Client: Which surface of the target does this antibody Fv cover?

Consultant: It covers a largely hydrophobic patch of strands, with adjoining loops, on a TF-B3 domain-containing protein from Gossypium. Every structure and binding outcome here comes from computation, not measurement.

Client: The target sequence is: MGGRGLVLVIQKTIFFSDINSTACRFSIPFSQVKTHDFLNEAEAKELDDKNPMQVWLLDPSMKGTSITLNKWVMGSSSLYVLTNTWNPIVKNNQLKKGDTVQLWSFRMNSLLCFALIKL

The starting design is: VH: EVQLVESGAEVKKPGSSVKVSCKASGYSFSSDLLHWVRQAPGQGLEWMGGIIPKLQIKYYAQKFQGRVTITADESTSTAYMELSSLRSEDTAVYYCARLYLDDEGDGPVWGQGTTVTVSS VL: QSALTQPASVSGSLGQSVTISCTGTSSDVGKSFRISWYQQHPGKAPNLMIYENSRFSGVSNRFSGSKSGNTASLTISGLQAEDEADYYCSSVNNSLKYVFGGGTKLTVL

Co-folded model of the target and the binder:
């Protein structure tokens, strides 16, 4: 269902919690997400089942890395998060509170990949 | 119908450059990743890099970093691969390919291949 | 050296089965070892046969893929003359770059 071609997932301002090294995650709140159609049915089910999913990310400098996608439910709200290898991306790209970024999804074969663009 | 049509065969001297074109039709050229793969005579497939034209996302194999440049012209739905400082071992067939896979769409599509011969 | 290792050649008789292996190193294949298999006849572009152990649409059920640890296998049963071709495995590494195996020439006897 989802995951064909380039999809804008979110445009957001970097929060304090996105650059907090202890948190080590990039948040994608459902209230700000442009579409959920970057996920296919199987992937959406994996995240709903609380199974972390290995995905790939091109950072603003176009360096690729693997990263973990998960879905967190916090009371009545939900978010996707990119975790695990997020802290090096913050450091290497000097991301700061107030930066505006876009997260795009795309596919290499069937693999879910993201590109993070710093505006 | 998705089609990738490549430019014609090239004969080049060592030290020069070659630029192969790949004209796409039948899909959203600007929003899909297009790859370049080469194959030397009697040898295996070798991925060179790829591009998503809309964002100018360009990604290269380490072996070719510094020698390959991949570009795209959205107005003509045409991608280009330029390989510089040619050597005899760069003699190969050069393919553009849309290697995108999903459960319900079309599978990979390859160009017909462009033969590049590097000889003195 | 390729990050994905395949035997250079395999052979089998008509009607028999053959298996082609594709082995990655743990340092090269990352946390998710996902393999695609391509068939290539002389003078033609590669054709996708298997992705992540699933047959691509229209591919004969004589072709099957499997994976155990860092090794993937393509099995071709009921060998036919038209199966004589080169076979490549491919994956995406942890740096988000495609890799191909060195290729395996299948000879049908």
């Amino acid at each position: 269902m989802g995951g064909r071609g380039l999809v804008l997932v979110i445009q957001k301002t970097i929060f304090f919690s996105d650059i907090n090294s202890t948190a080590c995650r990039f948040s994608i709140p459902f209230s700000q997400v442009k579409t959920h159609d970057f996920l296919n049915e199987a992937e959406a089910k994996e995240l709903d089942d609380k199974n972390p999913m290995q995905v790939w990310l091109l950072d603003p400098s176009m360096k690729g890395t693997s990263i973990t996608l998960n879905k967190w439910v916090m009371g009545s709200s939900s978010l996707y998060v990119l975790t695990n290898t997020w802290n090096p991306i913050v450091k290497n790209n000097q991301l700061k509170k107030g930066d505006t970024v876009q997260l795009w999804s795309f596919r290499m074969n069937s693999l879910l990949c993201f590109a993070l663009i710093k505006l | 119908e998705v089609q990738l049509v490549e430019s014609g065969a090239e004969v080049k001297k060592p030290g020069s450059s070659v630029k192969v074109s790949c004209k796409a039709s039948g899909y959203s050229f600007s929003s899909d990743l297009l790859h370049w793969v080469r194959q030397a005579p009697g040898q295996g497939l070798e991925w060179m890099g790829g591009i998503i034209p809309k964002l100018q996302i360009k990604y290269y194999a380490q072996k070719f970093q510094g020698r390959v440049t991949i570009t795209a012209d959205e107005s003509t739905s045409t991608a280009y691969m330029e390989l510089s400082s040619l050597r005899s071992e760069d003699t190969a067939v050069y393919y553009c390919a849309r290697l995108y896979l999903d459960d319900e769409g079309d599978g990979p599509v390859w160009g017909q291949g462009t033969t590049v011969t590097v000889s003195s | 050296q390729s990050a994905l290792t395949q035997p250079a050649s395999v052979s089998g008789s008509l009607g028999q089965s053959v298996t082609i292996s594709c082995t990655g190193t743990s340092s090269d294949v990352g946390k998710s070892f996902r393999i695609s298999w391509y068939q290539q006849h002389p003078g033609k572009a590669p054709n996708l046969m298997i992705y992540e152990n699933s047959r691509f649409s229209g591919v004969s059920n004589r072709f099957s893929g499997s994976k155990s640890g860092n090794t993937a296998s393509l099995t071709i049963s009921g060998l036919q003359a038209e199966d004589e071709a080169d076979y490549y495995c491919s994956s995406v590494n942890n740096s988000l770059k495609y890799v191909f195996g060195g290729g395996t020439k299948l000879t049908v006897l």

Numbering runs sequentially along each chain, not by an antibody scheme. Binder residues are marked heavy or light; the rest are the target's.

Tell me if light E52L+Y98H compromises binding. Light Glu52 hydrogen-bonds to Ser110, while light Tyr98 lies against Met108 and hydrogen-bonds to Asn109.

Consultant: Yes, predicted binding is compromised, so the start remains the incumbent. Histidine keeps the Met108 contact, but neither replacement keeps its hydrogen bonds. That probably outweighs a new bond from light Tyr51 to Ser110.

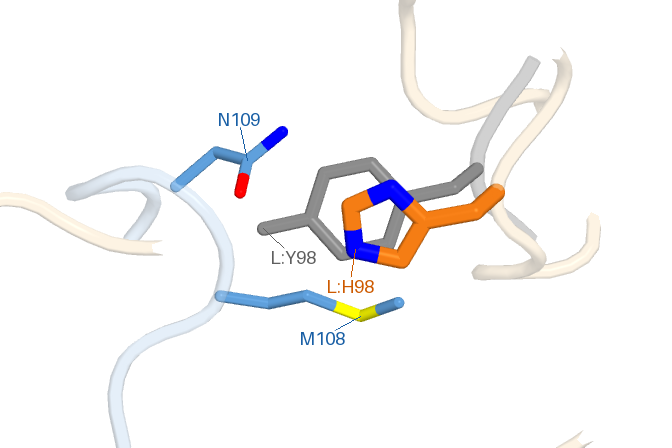
Light Y98H beside Met108 and Asn109, with the old side chain gray, the new one orange and target residues blue. Only one of the repeated predictions is pictured each time, with dashes for its possible hydrogen bonds; the discussion ignores those that don't recur across predictions.

Client: What is the net effect of heavy L33R+G105W? Heavy Leu33 rests on Phe106 and Met108, and heavy Gly105 grazes Arg4.

Consultant: A net loss in predicted binding. Arginine keeps Phe106 and bonds to the Arg107 backbone but leaves Met108, while tryptophan gains nothing. A charge may suit this hydrophobic spot poorly.

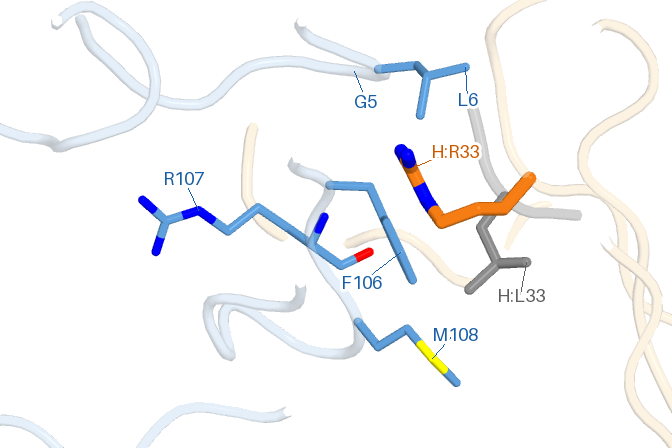
Heavy L33R near Phe106, Arg107 and Met108.

Client: What does light N93D+Y98R do to affinity? Light Asn93 has a backbone hydrogen bond with Trp56, and light Tyr98 holds Met108 and Asn109.

Consultant: Nothing meaningful; predicted affinity holds steady and the incumbent stays. Aspartate preserves the backbone bond. Arginine lies against Met108 and hydrogen-bonds to Asn109, apparently covering both of tyrosine's jobs.

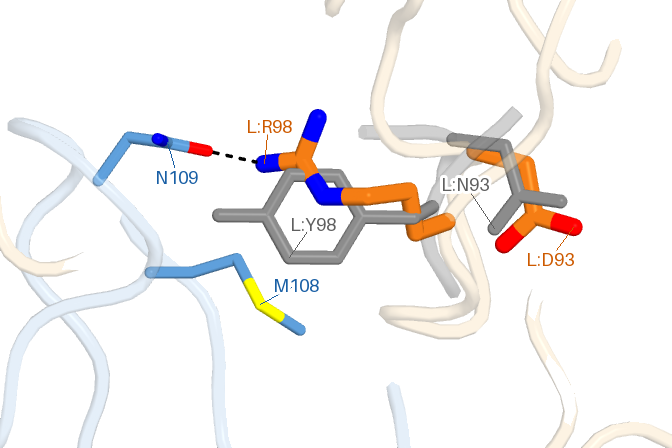
Light N93D+Y98R with Met108 and Asn109.

Client: Does heavy I57W + light R34V weaken the interaction? Heavy Ile57 touches Met62, and light Arg34 touches Leu111.

Consultant: Yes, it weakens the modelled interaction. Tryptophan adds Phe106, Ala115 and Ile117, but valine hardly reaches Leu111. Either that loss dominates or the bulky ring fits less well than its contacts suggest.

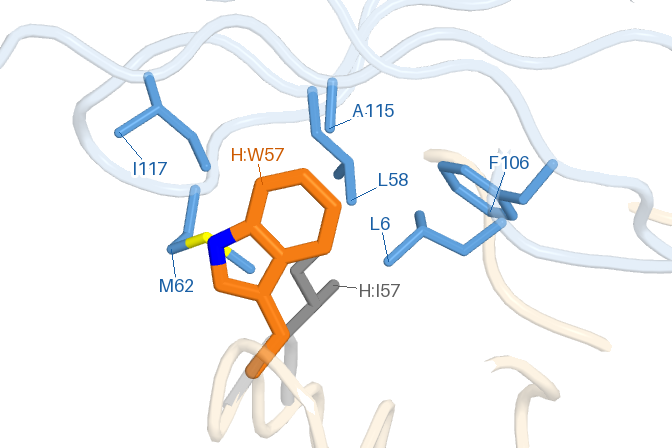
Heavy I57W among Met62, Phe106, Ala115 and Ile117.

Client: Tell me if heavy D32M+L101V compromises binding. Heavy Asp32 brushes Gly5, and heavy Leu101 leans on Asn109.

Consultant: It doesn't; it strengthens predicted binding, and this becomes the incumbent. Methionine has no lasting contact, but valine pairs backbone to backbone with Asn109, and heavy His35 meets Met108. The smaller side chain may let the loops approach, though either mutation could contribute.

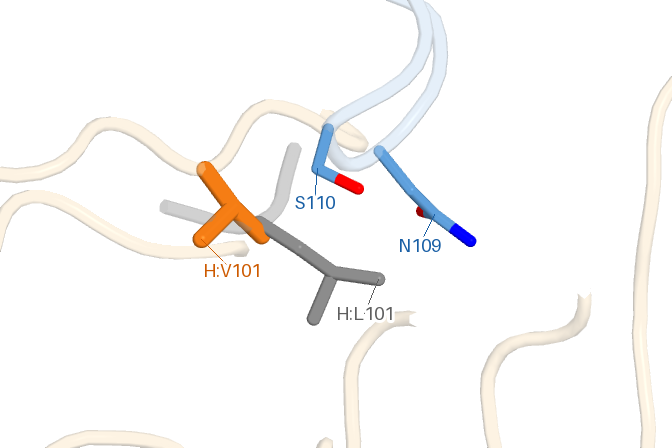
Heavy L101V beside Asn109 and Ser110.

Client: What is the net effect of heavy L99T + light N93Y on this incumbent? Heavy Leu99 and light Asn93 have backbone hydrogen bonds with Asn109 and Trp56, respectively.

Consultant: A net loss in computed binding. Neither replacement stays in contact, and light Arg34 leaves Leu111. Side chains can influence loop shape, which may be why the backbone bonds disappear.

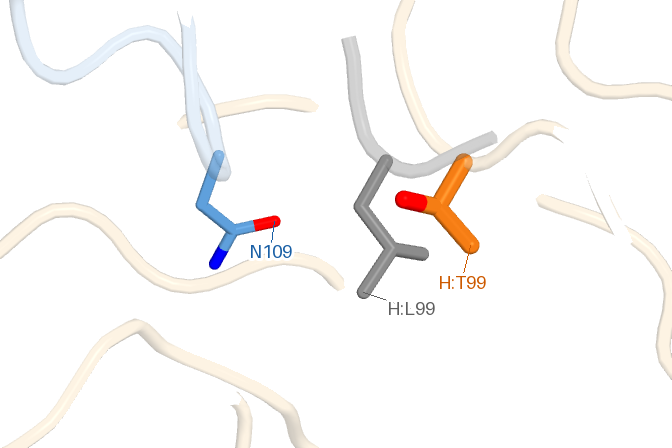
Heavy L99T with Asn109.

Client: What does light S32T+R34H do to affinity? Light Ser32 skims Gln54 and Trp56; light Arg34 bonds to the Gln54 backbone and touches Leu111.

Consultant: Predicted affinity holds steady, so neither mutation is kept. Threonine hydrogen-bonds to Gln54, and histidine sits against Trp56 and Leu111. Losses elsewhere, including light Tyr98's bond to Asn109, may cancel the gains.

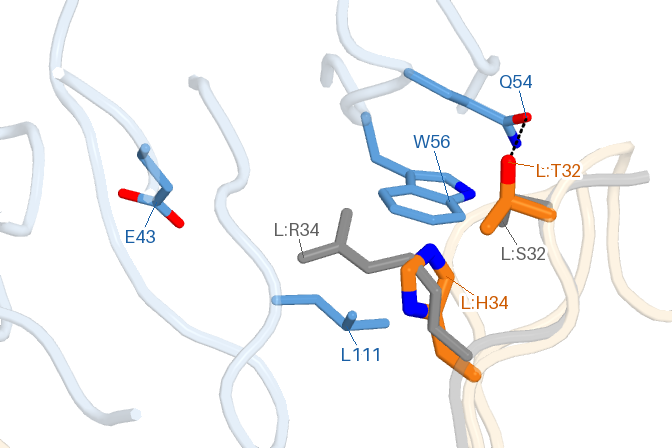
Light S32T+R34H near Gln54, Trp56 and Leu111.

Client: Does heavy K54V + light N94T weaken the interaction? Heavy Lys54 lies along Leu6 and Trp104, and light Asn94 pairs backbones with Ser66.

Consultant: Yes, the predicted interaction weakens. Both replacements make only glancing contact. Valine probably lacks the reach of lysine's hydrocarbon stem, and branched threonine may disturb the backbone pairing.

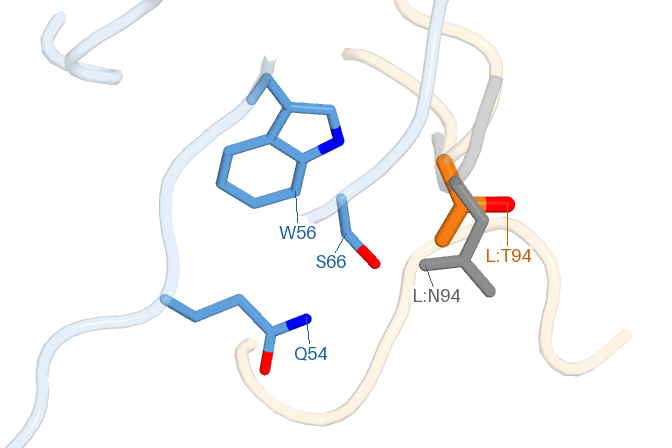
Light N94T near Gln54, Trp56 and Ser66.

Client: Tell me if heavy S31N+V101L compromises binding. Heavy Ser31 touches Leu6, and heavy Val101 has its backbone bond with Asn109.

Consultant: Yes, modelled binding suffers. Asparagine scarcely meets Leu6, and restoring leucine loses the Asn109 bond. That fits a preference for valine, although this step cannot separate the two mutations.

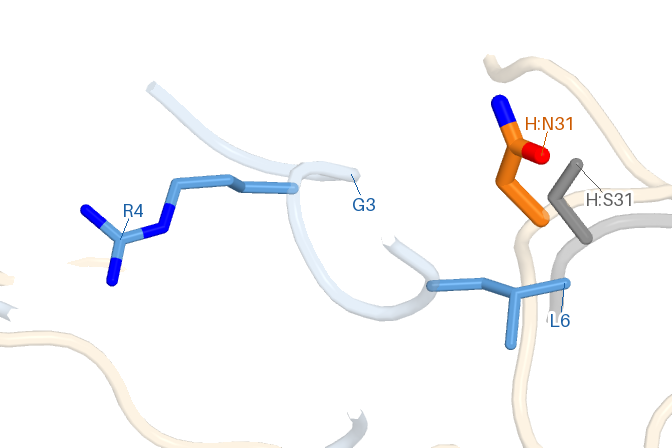
Heavy S31N beside Gly3, Arg4 and Leu6.

Client: What is the net effect of heavy Y100S + light I35V? Heavy Tyr100 rests against Arg107, while light Ile35 has no stable target contact.

Consultant: No net effect is predicted, and the incumbent stays. Serine gives up Arg107 for a hydrogen bond to the Asn109 backbone, plausibly an even trade. Valine also stays off the target.

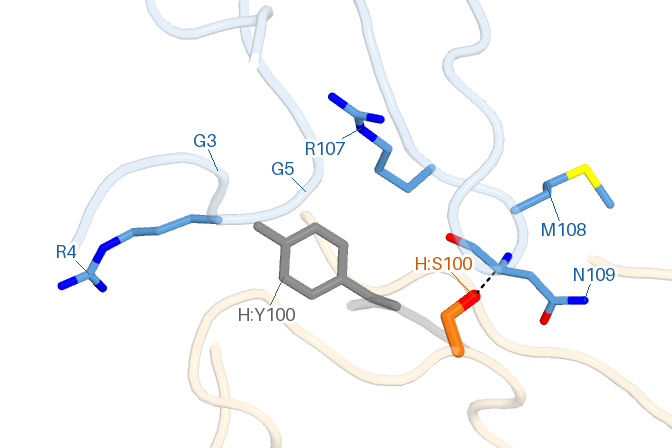
Heavy Y100S near Arg107 and Asn109.

Client: What does heavy S31N+Y100S do to affinity? The old residues touch Leu6 and Arg107, respectively.

Consultant: Nothing meaningful in the prediction, so neither is kept. Serine again bonds to Asn109, and asparagine only brushes Leu6. Since heavy S31N is tolerated here, heavy V101L looks the likelier cause of the earlier loss.

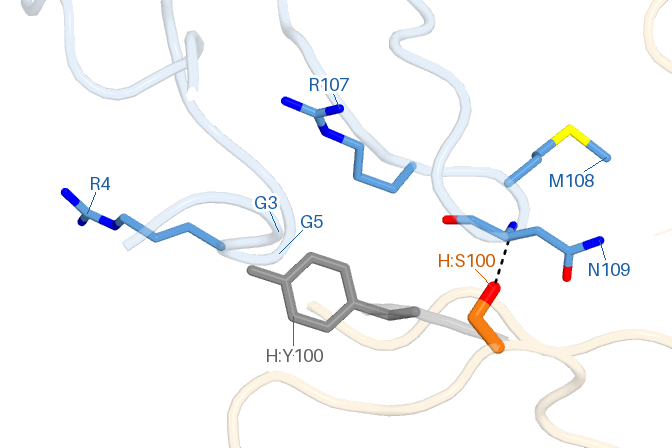
Heavy Y100S with Arg107, Met108 and Asn109.

Client: Does light S36L+N94Y weaken the interaction? Light Ser36 hydrogen-bonds to Asn109, and light Asn94 to the Ser66 backbone.

Consultant: Yes, it weakens the computed interaction. Leucine and tyrosine touch those same partners without the hydrogen bonds. Tyrosine adds a bond to Gln54, seemingly too little to compensate.

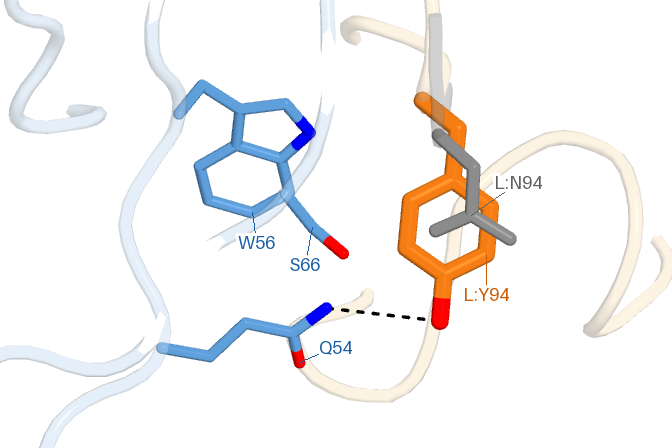
Light N94Y beside Gln54, Trp56 and Ser66.

Client: Tell me if heavy L33M+Y100L compromises binding. Heavy Leu33 currently sits on Phe106, and heavy Tyr100 on Arg107.

Consultant: It doesn't; predicted binding strengthens, and both mutations enter the incumbent. Methionine spans Phe106 and Met108, leucine keeps Arg107, and heavy Ser31 bonds to the Leu6 backbone. Flexible, uncharged methionine may suit this patch better than arginine, but neither mutation alone can take the credit.

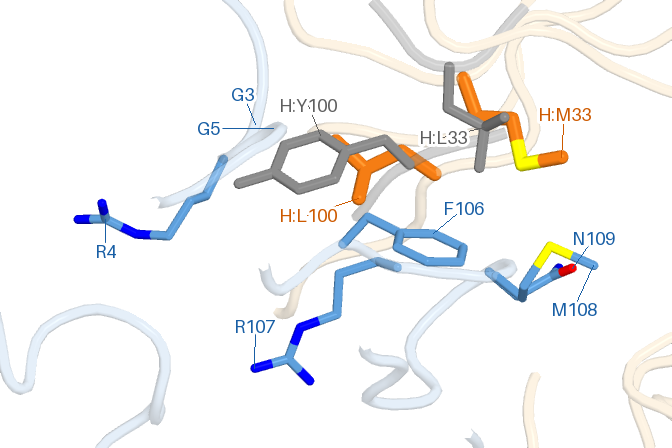
Heavy L33M+Y100L near Phe106, Arg107 and Met108.

Client: What is the net effect of heavy L100Y + light K31S? Heavy Leu100 contacts Arg107, and light Lys31 grazes Gln54.

Consultant: A net gain in predicted binding, giving a new incumbent. Both replacements keep much the same contacts. Elsewhere, heavy Val101 reaches Ser110 and light Glu52 reaches Leu111, while heavy Met33 leaves Met108. The contacts don't clearly explain the gain.

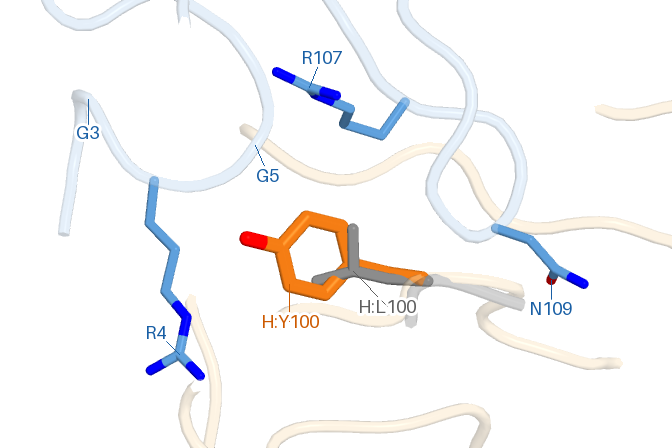
Heavy L100Y near Arg4, Arg107 and Asn109.

Client: What does heavy S28G + light Y98K do to affinity? Heavy Ser28 has no regular partner on the target; light Tyr98 engages Met108 and Asn109.

Consultant: It lowers predicted affinity. Neither replacement holds the target, and the binder shifts position. Lysine may lack the flat, hydrogen-bonding shape that tyrosine and arginine share, though glycine could also loosen its loop.

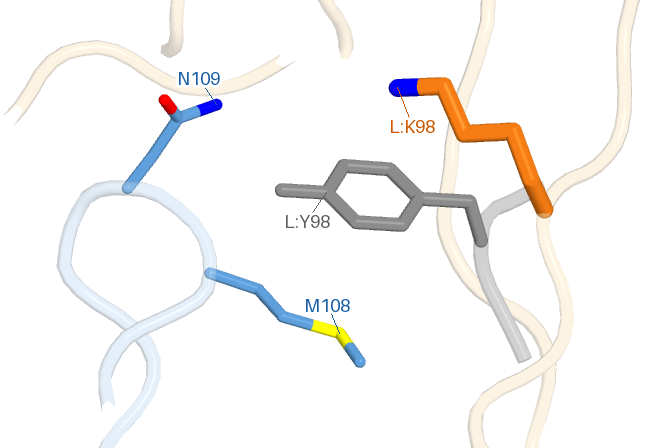
Light Y98K with Met108 and Asn109.

Client: Does heavy K54S+Y100R weaken the interaction? Heavy Lys54 touches Leu6, and heavy Tyr100 touches Arg107.

Consultant: Yes, the modelled interaction weakens. Serine hardly reaches Leu6. Arginine bonds to the Arg4 backbone but places its positive charge against Arg107, so lost packing and repulsion are both plausible causes.

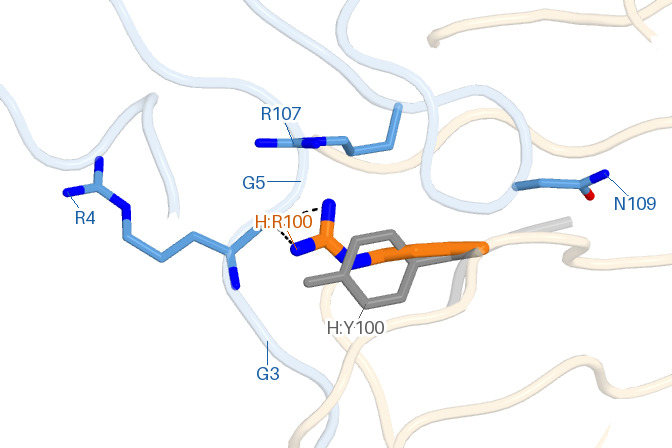
Heavy Y100R near Arg4 and Arg107.

Client: Which design comes out best overall?

Consultant: The one carrying heavy D32M+L33M+L101V and light K31S. Its predicted binding is far better than the start's, and its interface is modelled with confidence. Its sequence is: VH: EVQLVESGAEVKKPGSSVKVSCKASGYSFSSMMLHWVRQAPGQGLEWMGGIIPKLQIKYYAQKFQGRVTITADESTSTAYMELSSLRSEDTAVYYCARLYVDDEGDGPVWGQGTTVTVSS VL: QSALTQPASVSGSLGQSVTISCTGTSSDVGSSFRISWYQQHPGKAPNLMIYENSRFSGVSNRFSGSKSGNTASLTISGLQAEDEADYYCSSVNNSLKYVFGGGTKLTVL

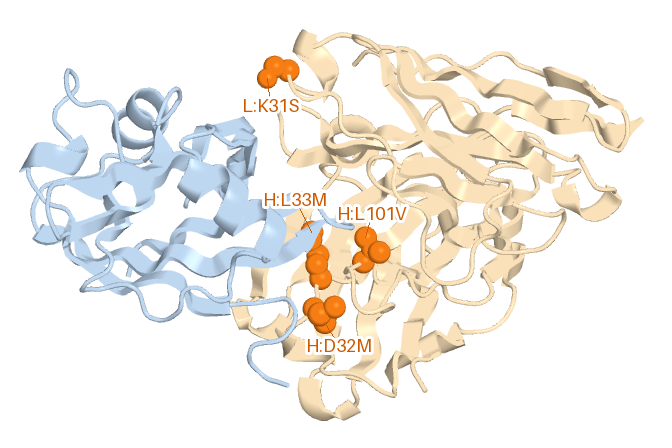
The whole final complex, with the target pale blue, the binder pale orange and side chains that differ from the start as orange spheres.

Client: So what does this target want from a binder?

Consultant: The predictions favor hydrophobic cover with hydrogen bonds around it. Heavy Ile52, Leu55 and Ile57 together cover Leu6, Leu58, Met62, Trp104 and Phe106, while light Val92 and Leu96 cover Trp56 and Met108.

Because mutations come in pairs, single-position preferences are inferences. On the heavy chain, they point to a flexible nonpolar residue at 33, a long stem at 54, and leucine at 99 with compact valine at 101 for backbone pairing with Asn109. Heavy position 100 accepts tyrosine, leucine or serine. On the light chain, they favor a small polar residue at 36, asparagine or aspartate at 93, asparagine at 94, and a side chain at 98 that both covers Met108 and bonds to Asn109.

The predictions argue against arginine at heavy 33 or 100, short residues at heavy 54, and added bulk that costs hydrogen bonds to Trp56, Ser66 or Asn109.